# Side-chain swaps in a minibinder against a rhodanese domain-containing protein

The target was a rhodanese domain-containing protein from Saccharomycetales.

Target sequence: MSKPTVISPAILKSWLDSPSATLKVVVIDVRDEDRYGGHIRNSVNVPSSTFISAIPNLADQLQQTQARRIVFHCQLSQVRGPSCAGAYFRHIYGTPLQQEQEIYILQGGFSEWARQYGRENSVTENYKPQLYEQL

Starting binder sequence: MLDFDKFSDEEMEVFLKRNPELMDGVFKYQMGEASRAELEEAIERNRRRALKKGVSREQYDRAISRILKKWEERARQ

Modelled complex:
């Protein structure tokens, strides 16, 4: 079984900076209460605690809006992000959506995104630097 | 400096759930991808951190029990 692809923050940044009408990007943030310190602008929060039950509705919404690049992340992208991306991939496997959507995991999660782009208001909202910058 | 003596159980739950390592551990256990022992190791690491910040052991244990109970209840839906 093939797995969702890991992409760097720089790759996602480039997609958000130069949006494509035919390769629409949607970022799915699966954090729970640890979302407190900021988020990627326009990302959709589908908390991991309820993610499995939310999958059918999410897939329908993404199909209806013709989303093509679906990027999952959590705080670190080590557990929740990859697991949710895998569960979503399994839901679309063997359906037409499998050919229409590319599933990605944002390397390093929001923590690494914030380190690189947290202060860039064009791509990050509600950033709290004290949570992500040591000392 | 946070005054944990004034936290309600609900406020302590929110505070603990801001820790991504703990949330990863609880999620992994809920999904059947971690043993109970692995969950307990994640809790122990988080507890040590909280106690160093001044959270009492009793306050921590009440909050973590409430977190786990709520996650178990949610998993049955």
């Amino acid at each position: 079984m093939s797995k969702p692809t890991v992409i760097s923050p720089a790759i996602l940044k480039s997609w958000l900076d130069s949006p494509s009408a035919t390769l629409k990007v949607v970022v799915i943030d699966v954090r729970d209460e640890d979302r407190y310190g900021g988020h990627i602008r326009n990302s959709v929060n589908v908390p991991s605690s309820t993610f499995i039950s939310a999958i059918p509705n999410l897939a329908d919404q993404l199909q209806q809006t013709q989303a093509r690049r679906i990027v999952f992340h959590c705080q670190l992208s080590q557990v929740r992000g990859p697991s949710c991306a895998g569960a979503y991939f399994r839901h679309i496997y063997g359906t037409p959506l499998q050919q229409e959507q590319e599933i990605y995991i944002l390397q390093g999660g929001f923590s690494e995104w914030a380190r690189q782009y947290g202060r860039e208001n064009s791509v990050t909202e509600n950033y709290k630097p004290q949570l992500y910058e040591q000392l | 400096m946070l005054d944990f003596d004034k936290f309600s159980d609900e406020e302590m739950e929110v505070f603990l759930k801001r820790n991504p390592e703990l949330m990863d551990g609880v999620f992994k256990y809920q999904m059947g991808e971690a043993s109970r022992a692995e969950l307990e190791e994640a809790i122990e690491r988080n507890r040590r951190r909280a106690l160093k910040k001044g959270v009492s052991r009793e306050q921590y244990d009440r909050a973590i029990s409430r977190i786990l109970k709520k996650w178990e209840e949610r998993a049955r839906q």

All structures and binding outcomes here were predicted from models of the interface, and none was measured.

## 1. Asp24 to Met and Trp71 to Gln

With the binder's Asp24 swapped to Met and Trp71 to Gln, the predicted verdict for binding was severe impairment. In the starting design, which remained the baseline, Asp24 in helix 2 lay against target Val79 and formed a salt bridge with Arg80, while Trp71 in helix 4 rested on target Ser49. The candidate could not be placed reliably on the target. It had lost both a charge pair and a broad ring, and their effects could not be separated.

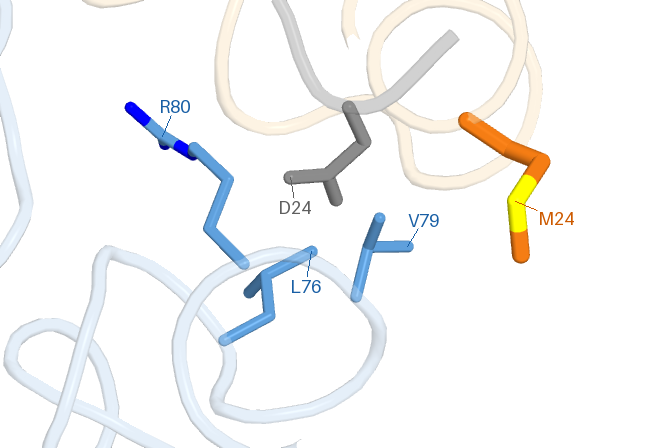
Asp24 to Met near target Leu76, Val79 and Arg80, with the old side chain gray, the new one orange and target residues blue. In every panel, a dashed line is a polar contact in that particular model; the text goes by what most predictions agree on, which may be fewer bonds.

## 2. Phe27 to Tyr

The Phe27 to Tyr mutant was expected to bind about as well as the baseline. From helix 2, Phe27 nestled among target Ser48, Arg80, Ser83 and Cys84. Tyrosine gave up Cys84, reached Val79 and formed a hydrogen bond to Ser83. The site evidently accommodated a hydroxyl without rewarding it, and Phe27 was retained.

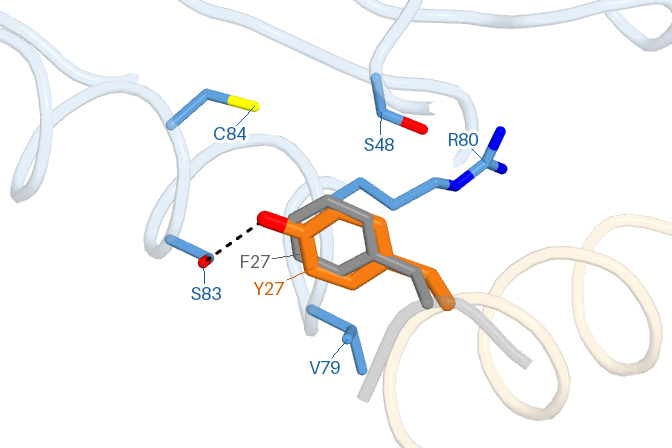
Phe27 to Tyr among target Ser48, Val79, Arg80, Ser83 and Cys84.

## 3. Phe27 to Leu

Under the Phe27 to Leu swap, interaction with the target was predicted to be strongly disfavoured. No dependable complex emerged, and the swap was dropped. Leucine is hydrophobic but lacks the flat face shared by phenylalanine and tyrosine, which suggested that the site between target Ser48 and Arg80 needed an aromatic shape.

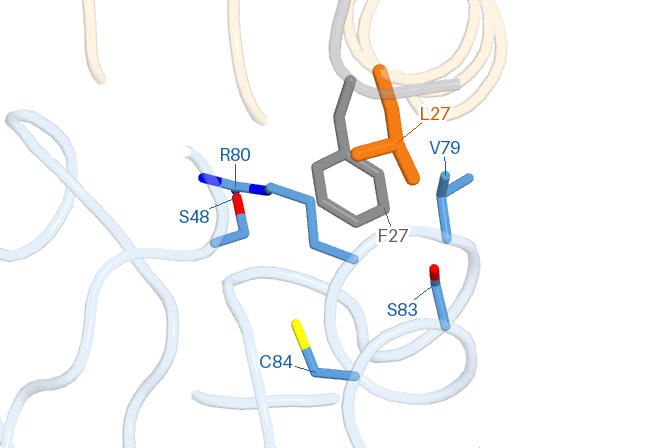
Phe27 to Leu among target Ser48, Val79, Arg80, Ser83 and Cys84.

## 4. Phe7 to Leu and Lys17 to Ala

Binding-wise, the candidate combining Phe7 to Leu with Lys17 to Ala was predicted to be improved, and it became the baseline. Position 7, in a loop, had no persistent target contact before or after. In helix 1, Lys17 had formed a salt bridge with target Glu33, whereas alanine sat against both Glu33 and Asp34.

Elsewhere on the binder, Val14 met target Tyr36, Arg18 moved from Tyr36 to Leu131, and Met23 reached Asp34. A small residue at 17 may have let the helix settle closer, outweighing the lost salt bridge, although neither swap was tested alone.

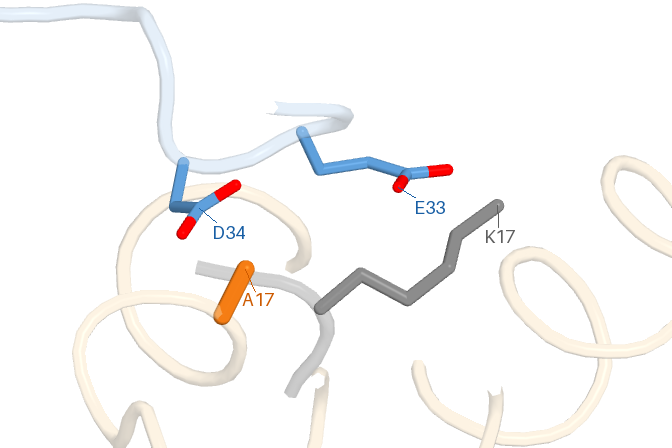
Lys17 to Ala beside target Glu33 and Asp34.

## 5. Ala17 to Val and Pro20 to Val

When Ala17 to Val and Pro20 to Val were introduced together, the computed verdict was a large impairment, so neither was kept. Val17 still touched target Glu33 but no longer Asp34. Val20, in helix 2, preserved the proline's contacts with target Gln75 and Leu76, while the binder's Met23 lost Asp34 and Arg80. Branching at 17 may have pushed the surfaces apart, or removing proline may have altered the backbone.

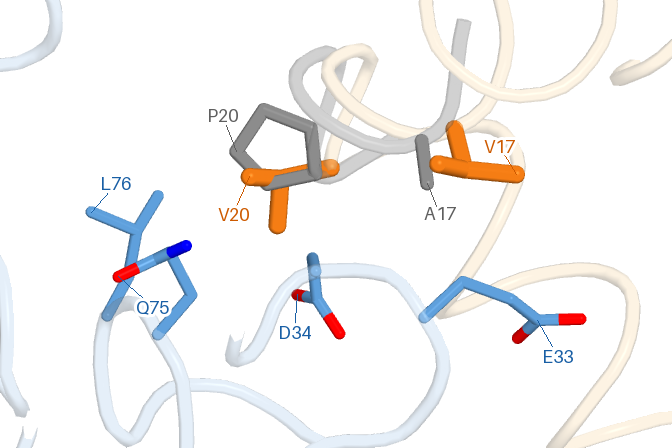
Ala17 to Val and Pro20 to Val, with target Glu33, Asp34, Gln75 and Leu76.

## 6. Phe27 to Leu

The Phe27 to Leu mutant, now made on the new baseline, was expected to bind far less avidly than its parent. Phenylalanine had spanned target Ser48, Val79, Arg80, Ser83 and Cys84, and leucine again left the binding arrangement uncertain. The new helix 1 contacts apparently could not compensate for the ring, which stayed.

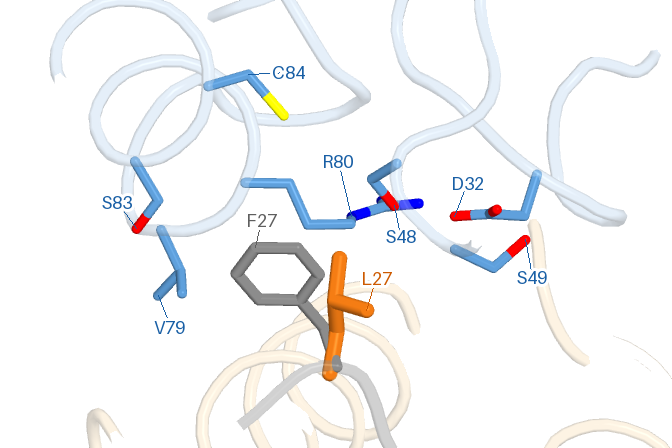
Phe27 to Leu with target Asp32, Ser48, Ser49, Val79, Arg80, Ser83 and Cys84.

## 7. Arg18 to Gly

Under the Arg18 to Gly swap, the modelled interaction was disfavoured, and the baseline stood. Arg18 in helix 1 had leaned on target Leu131, whereas glycine only grazed Asp34 and Leu135. A new hydrogen bond from the binder's Arg74 to target Ser49 did not make up the difference. Glycine probably left a gap, and it also tends to destabilise helices.

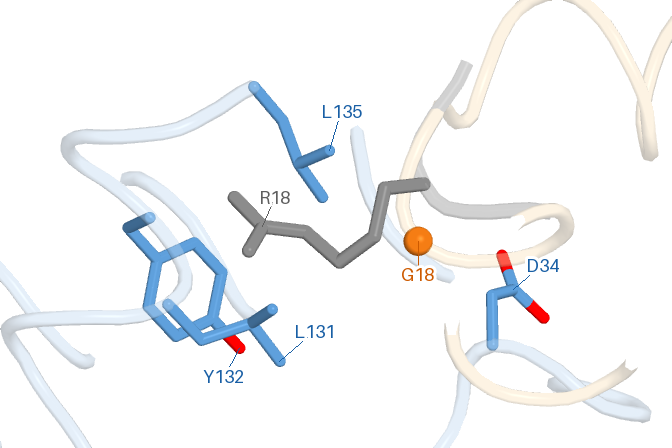
Arg18 to Gly near target Asp34, Leu131, Tyr132 and Leu135.

## 8. Phe27 to Ile

In predicted binding, the Phe27 to Ile variant was greatly impaired, and it was set aside. The ring's contacts with target Ser48 and the stretch from Val79 to Cys84 gave way to no credible docking. Isoleucine thus behaved like leucine, strengthening the inference that hydrophobicity alone was insufficient here.

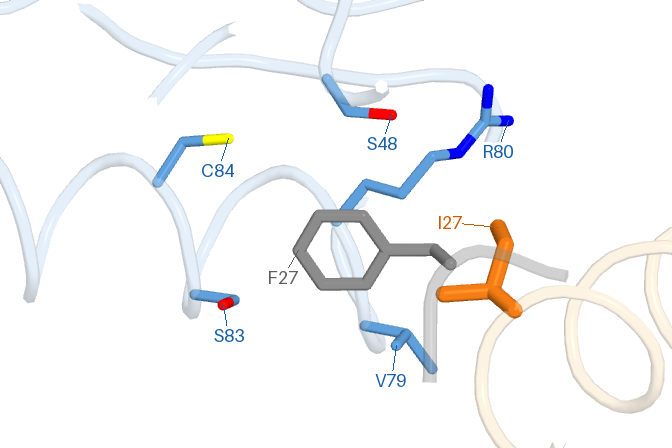
Phe27 to Ile among target Ser48, Val79, Arg80, Ser83 and Cys84.

## 9. Asp24 to Trp and Lys28 to Phe

With Asp24 swapped to Trp and Lys28 to Phe, the predicted verdict was again a steep decline, and both were discarded. The original helix 2 residues had each touched target Val79, with Asp24 also pairing with Arg80. Aromatic rings might seem suited to a valine, yet the model found no convincing fit. The missing charge, the added bulk or both could have been responsible.

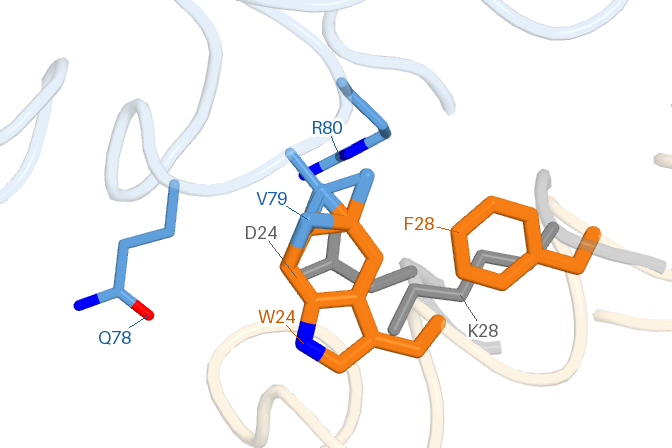
Asp24 to Trp and Lys28 to Phe, with target Gln78, Val79 and Arg80.

## 10. Met31 to Arg and Trp71 to Phe

The mutant carrying Met31 to Arg and Trp71 to Phe was expected to bind much less avidly than the baseline, which was retained. Met31 in helix 2 had made a nonpolar contact with target Ile52. Trp71 had lain against target Asp32 and Ser49 and donated a hydrogen bond to Glu33. The candidate's placement was unresolved. Arginine is a poor partner for isoleucine, and phenylalanine lacks tryptophan's donor nitrogen, so either swap was a plausible cause.

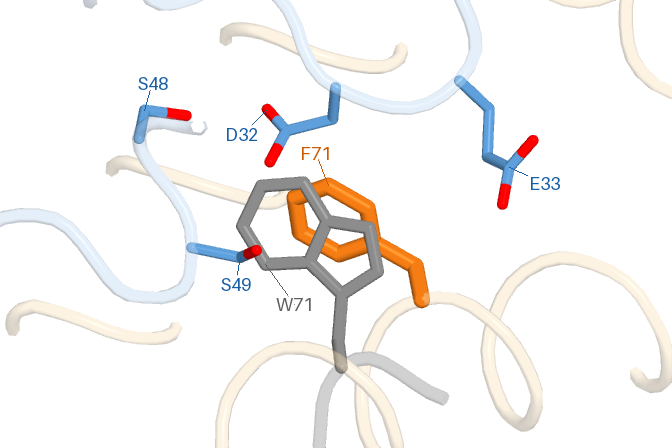
Trp71 to Phe near target Asp32, Glu33, Ser48 and Ser49.

## 11. Asp24 to Val

Under Asp24 to Val alone, interaction was predicted to be heavily disfavoured. No trustworthy complex formed in the model, and aspartate stayed. Valine could in principle have matched target Val79, but it could not pair with Arg80. This candidate isolated position 24 and pointed to the salt bridge, which the earlier methionine and tryptophan had also removed.

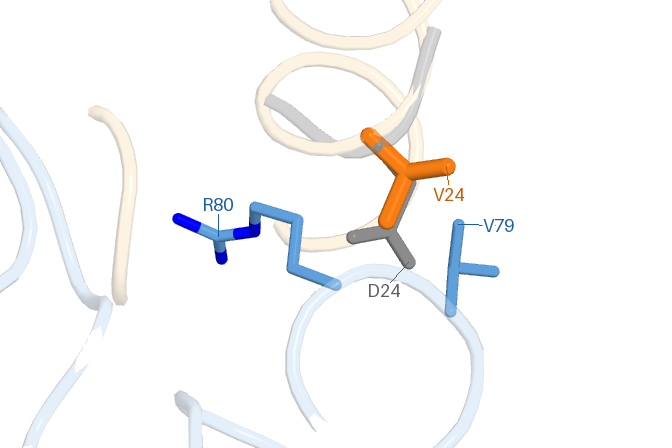
Asp24 to Val overlaid on the baseline's pose, with target Val79 and Arg80.

## 12. Lys70 to Glu

Binding-wise, the Lys70 to Glu variant was computed to be impaired and was not carried forward. Lys70 in helix 4 had only brushed target Glu33, but glutamate put a like charge close to it. The binder's Arg74 gained a hydrogen bond to target Ser49, while Arg18 lost Leu131 and Met23 lost Asp34. Repulsion at a marginal contact may have disturbed the wider interface.

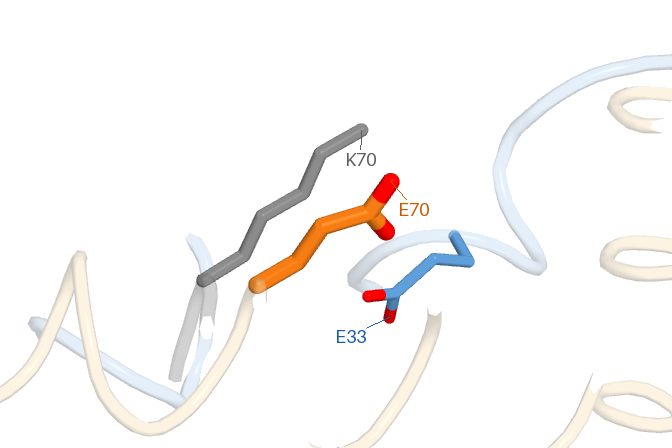
Lys70 to Glu beside target Glu33.

## 13. Arg74 to Tyr

When Arg74 to Tyr was introduced, the modelled verdict was marked impairment, and the baseline held. From helix 4, Arg74 had lain along target Ser49 and Thr50 and formed a salt bridge with Glu33. Tyrosine preserved the contacts with Ser49 and Thr50 but not the bridge, implicating the positive charge.

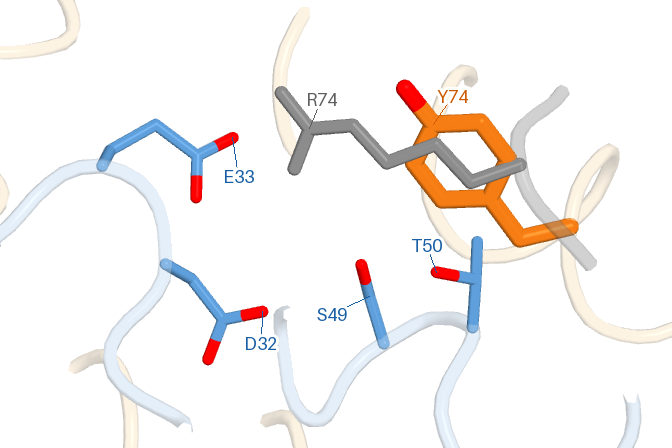
Arg74 to Tyr near target Asp32, Glu33, Ser49 and Thr50.

## 14. Arg18 to Met

The Arg18 to Met mutant was expected to bind more avidly than the baseline, and replaced it. Where arginine had touched target Leu131, methionine lay against Asp34, Tyr132 and Leu135, although the binder's Met23 lost its own contact with Asp34. A flexible, uncharged chain probably suited this largely hydrophobic patch better than arginine, while supplying the bulk that glycine lacked.

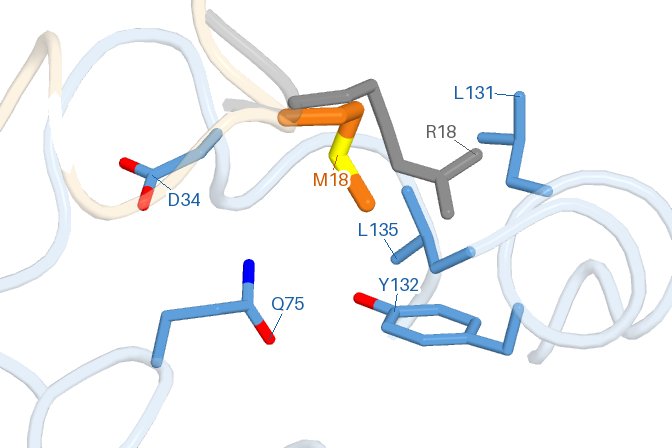
Arg18 to Met with target Asp34, Gln75, Leu131, Tyr132 and Leu135.

## 15. Val14 to Ala

Under the Val14 to Ala swap, interaction was predicted to be favoured, and this candidate became the baseline. Alanine kept valine's contact with target Tyr36. The binder's Glu10 and Glu11 now also reached that tyrosine, Glu11 with a hydrogen bond. Trimming the side chain seemingly let more of helix 1 approach the ring, and alanine also suits a helix better than valine.

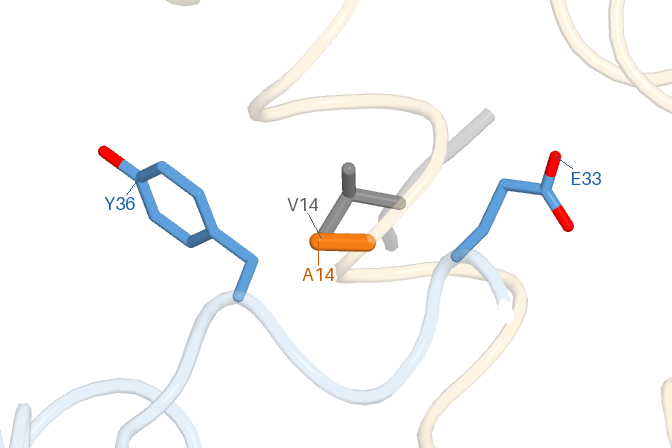
Val14 to Ala near target Glu33 and Tyr36.

## 16. Ala17 to Arg

In computed binding, the Ala17 to Arg variant was severely impaired, so alanine remained. Ala17 had fitted against target Glu33 and Asp34. Although arginine offered these acids a complementary charge, the candidate could not be docked with any certainty. Crowding was a likely explanation, since the original lysine, slimmer at its tip, had been accommodated only in a design with weaker predicted binding.

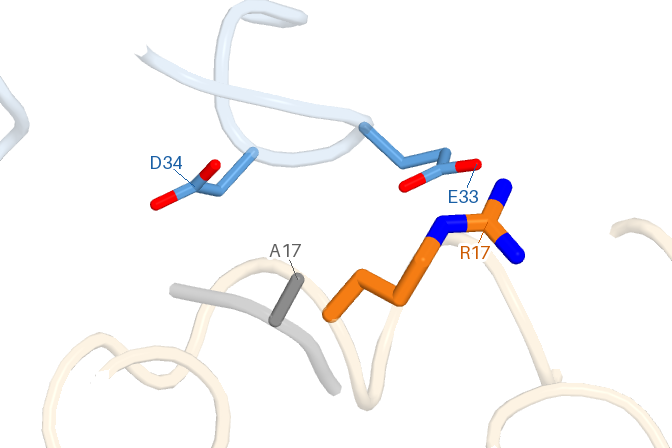
Ala17 to Arg beside target Glu33 and Asp34.

## 17. Phe15 to Pro

With Phe15 swapped to Pro, the predicted verdict was impairment, and the swap was rejected. Phe15 in helix 1 had rested on target Leu131 and Gln134, whereas proline only skimmed Leu131 and Leu135. The binder's Met1 and Phe4 picked up target Gln134 and Leu135, respectively, but Glu10 and Glu11 lost Tyr36. Besides removing the ring, proline probably distorted the helix.

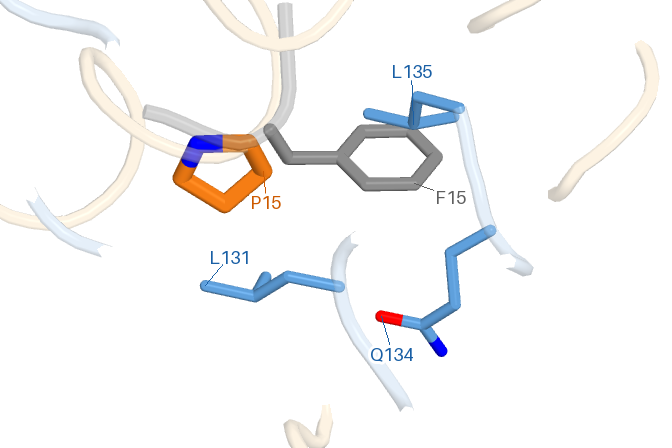
Phe15 to Pro near target Leu131, Gln134 and Leu135.

## The final design

The best design was candidate 15, which carried Phe7 to Leu, Val14 to Ala, Lys17 to Ala and Arg18 to Met. Its interface was modelled with confidence, and its predicted binding far surpassed that of the start.

Final binder sequence: MLDFDKLSDEEMEAFLAMNPELMDGVFKYQMGEASRAELEEAIERNRRRALKKGVSREQYDRAISRILKKWEERARQ

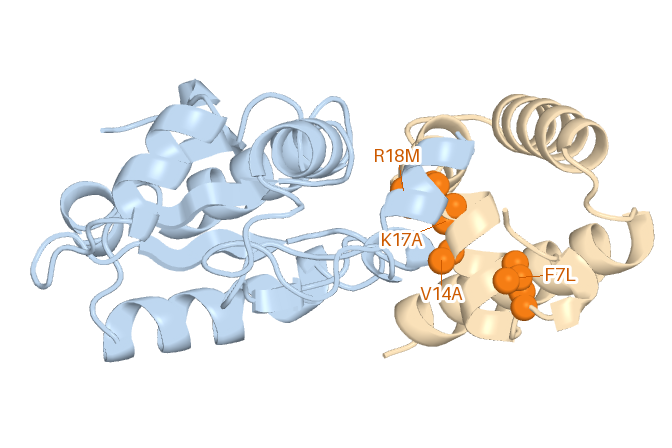
The whole final complex, with the target pale blue, the binder pale orange and the side chains that differ from the start as orange spheres.

## What the predictions favoured

In helix 2, the predictions favoured an aromatic ring, Phe or Tyr, at binder position 27 beside target Arg80 and Ser83, and an acid at 24 to pair with Arg80. Helix 4 did best with positive charge toward target Glu33, from Arg74 and more marginally Lys70. Pro20, Lys28, Met31 and Trp71 also lined the interface, but were changed only alongside other positions, so their individual importance remained uncertain.

Helix 1 was favoured when it appeared to sit close to the target, with alanine at 14 against Tyr36 and, on less direct evidence, at 17 against Glu33 and Asp34. Larger nonpolar side chains, Phe15 and Met18, suited the target's surface from Leu131 to Leu135.

The predictions argued against aliphatic residues at 27, losing the charge at 24 or 74, an acid at 70, added bulk at 14 or 17, proline at 15 and glycine at 18.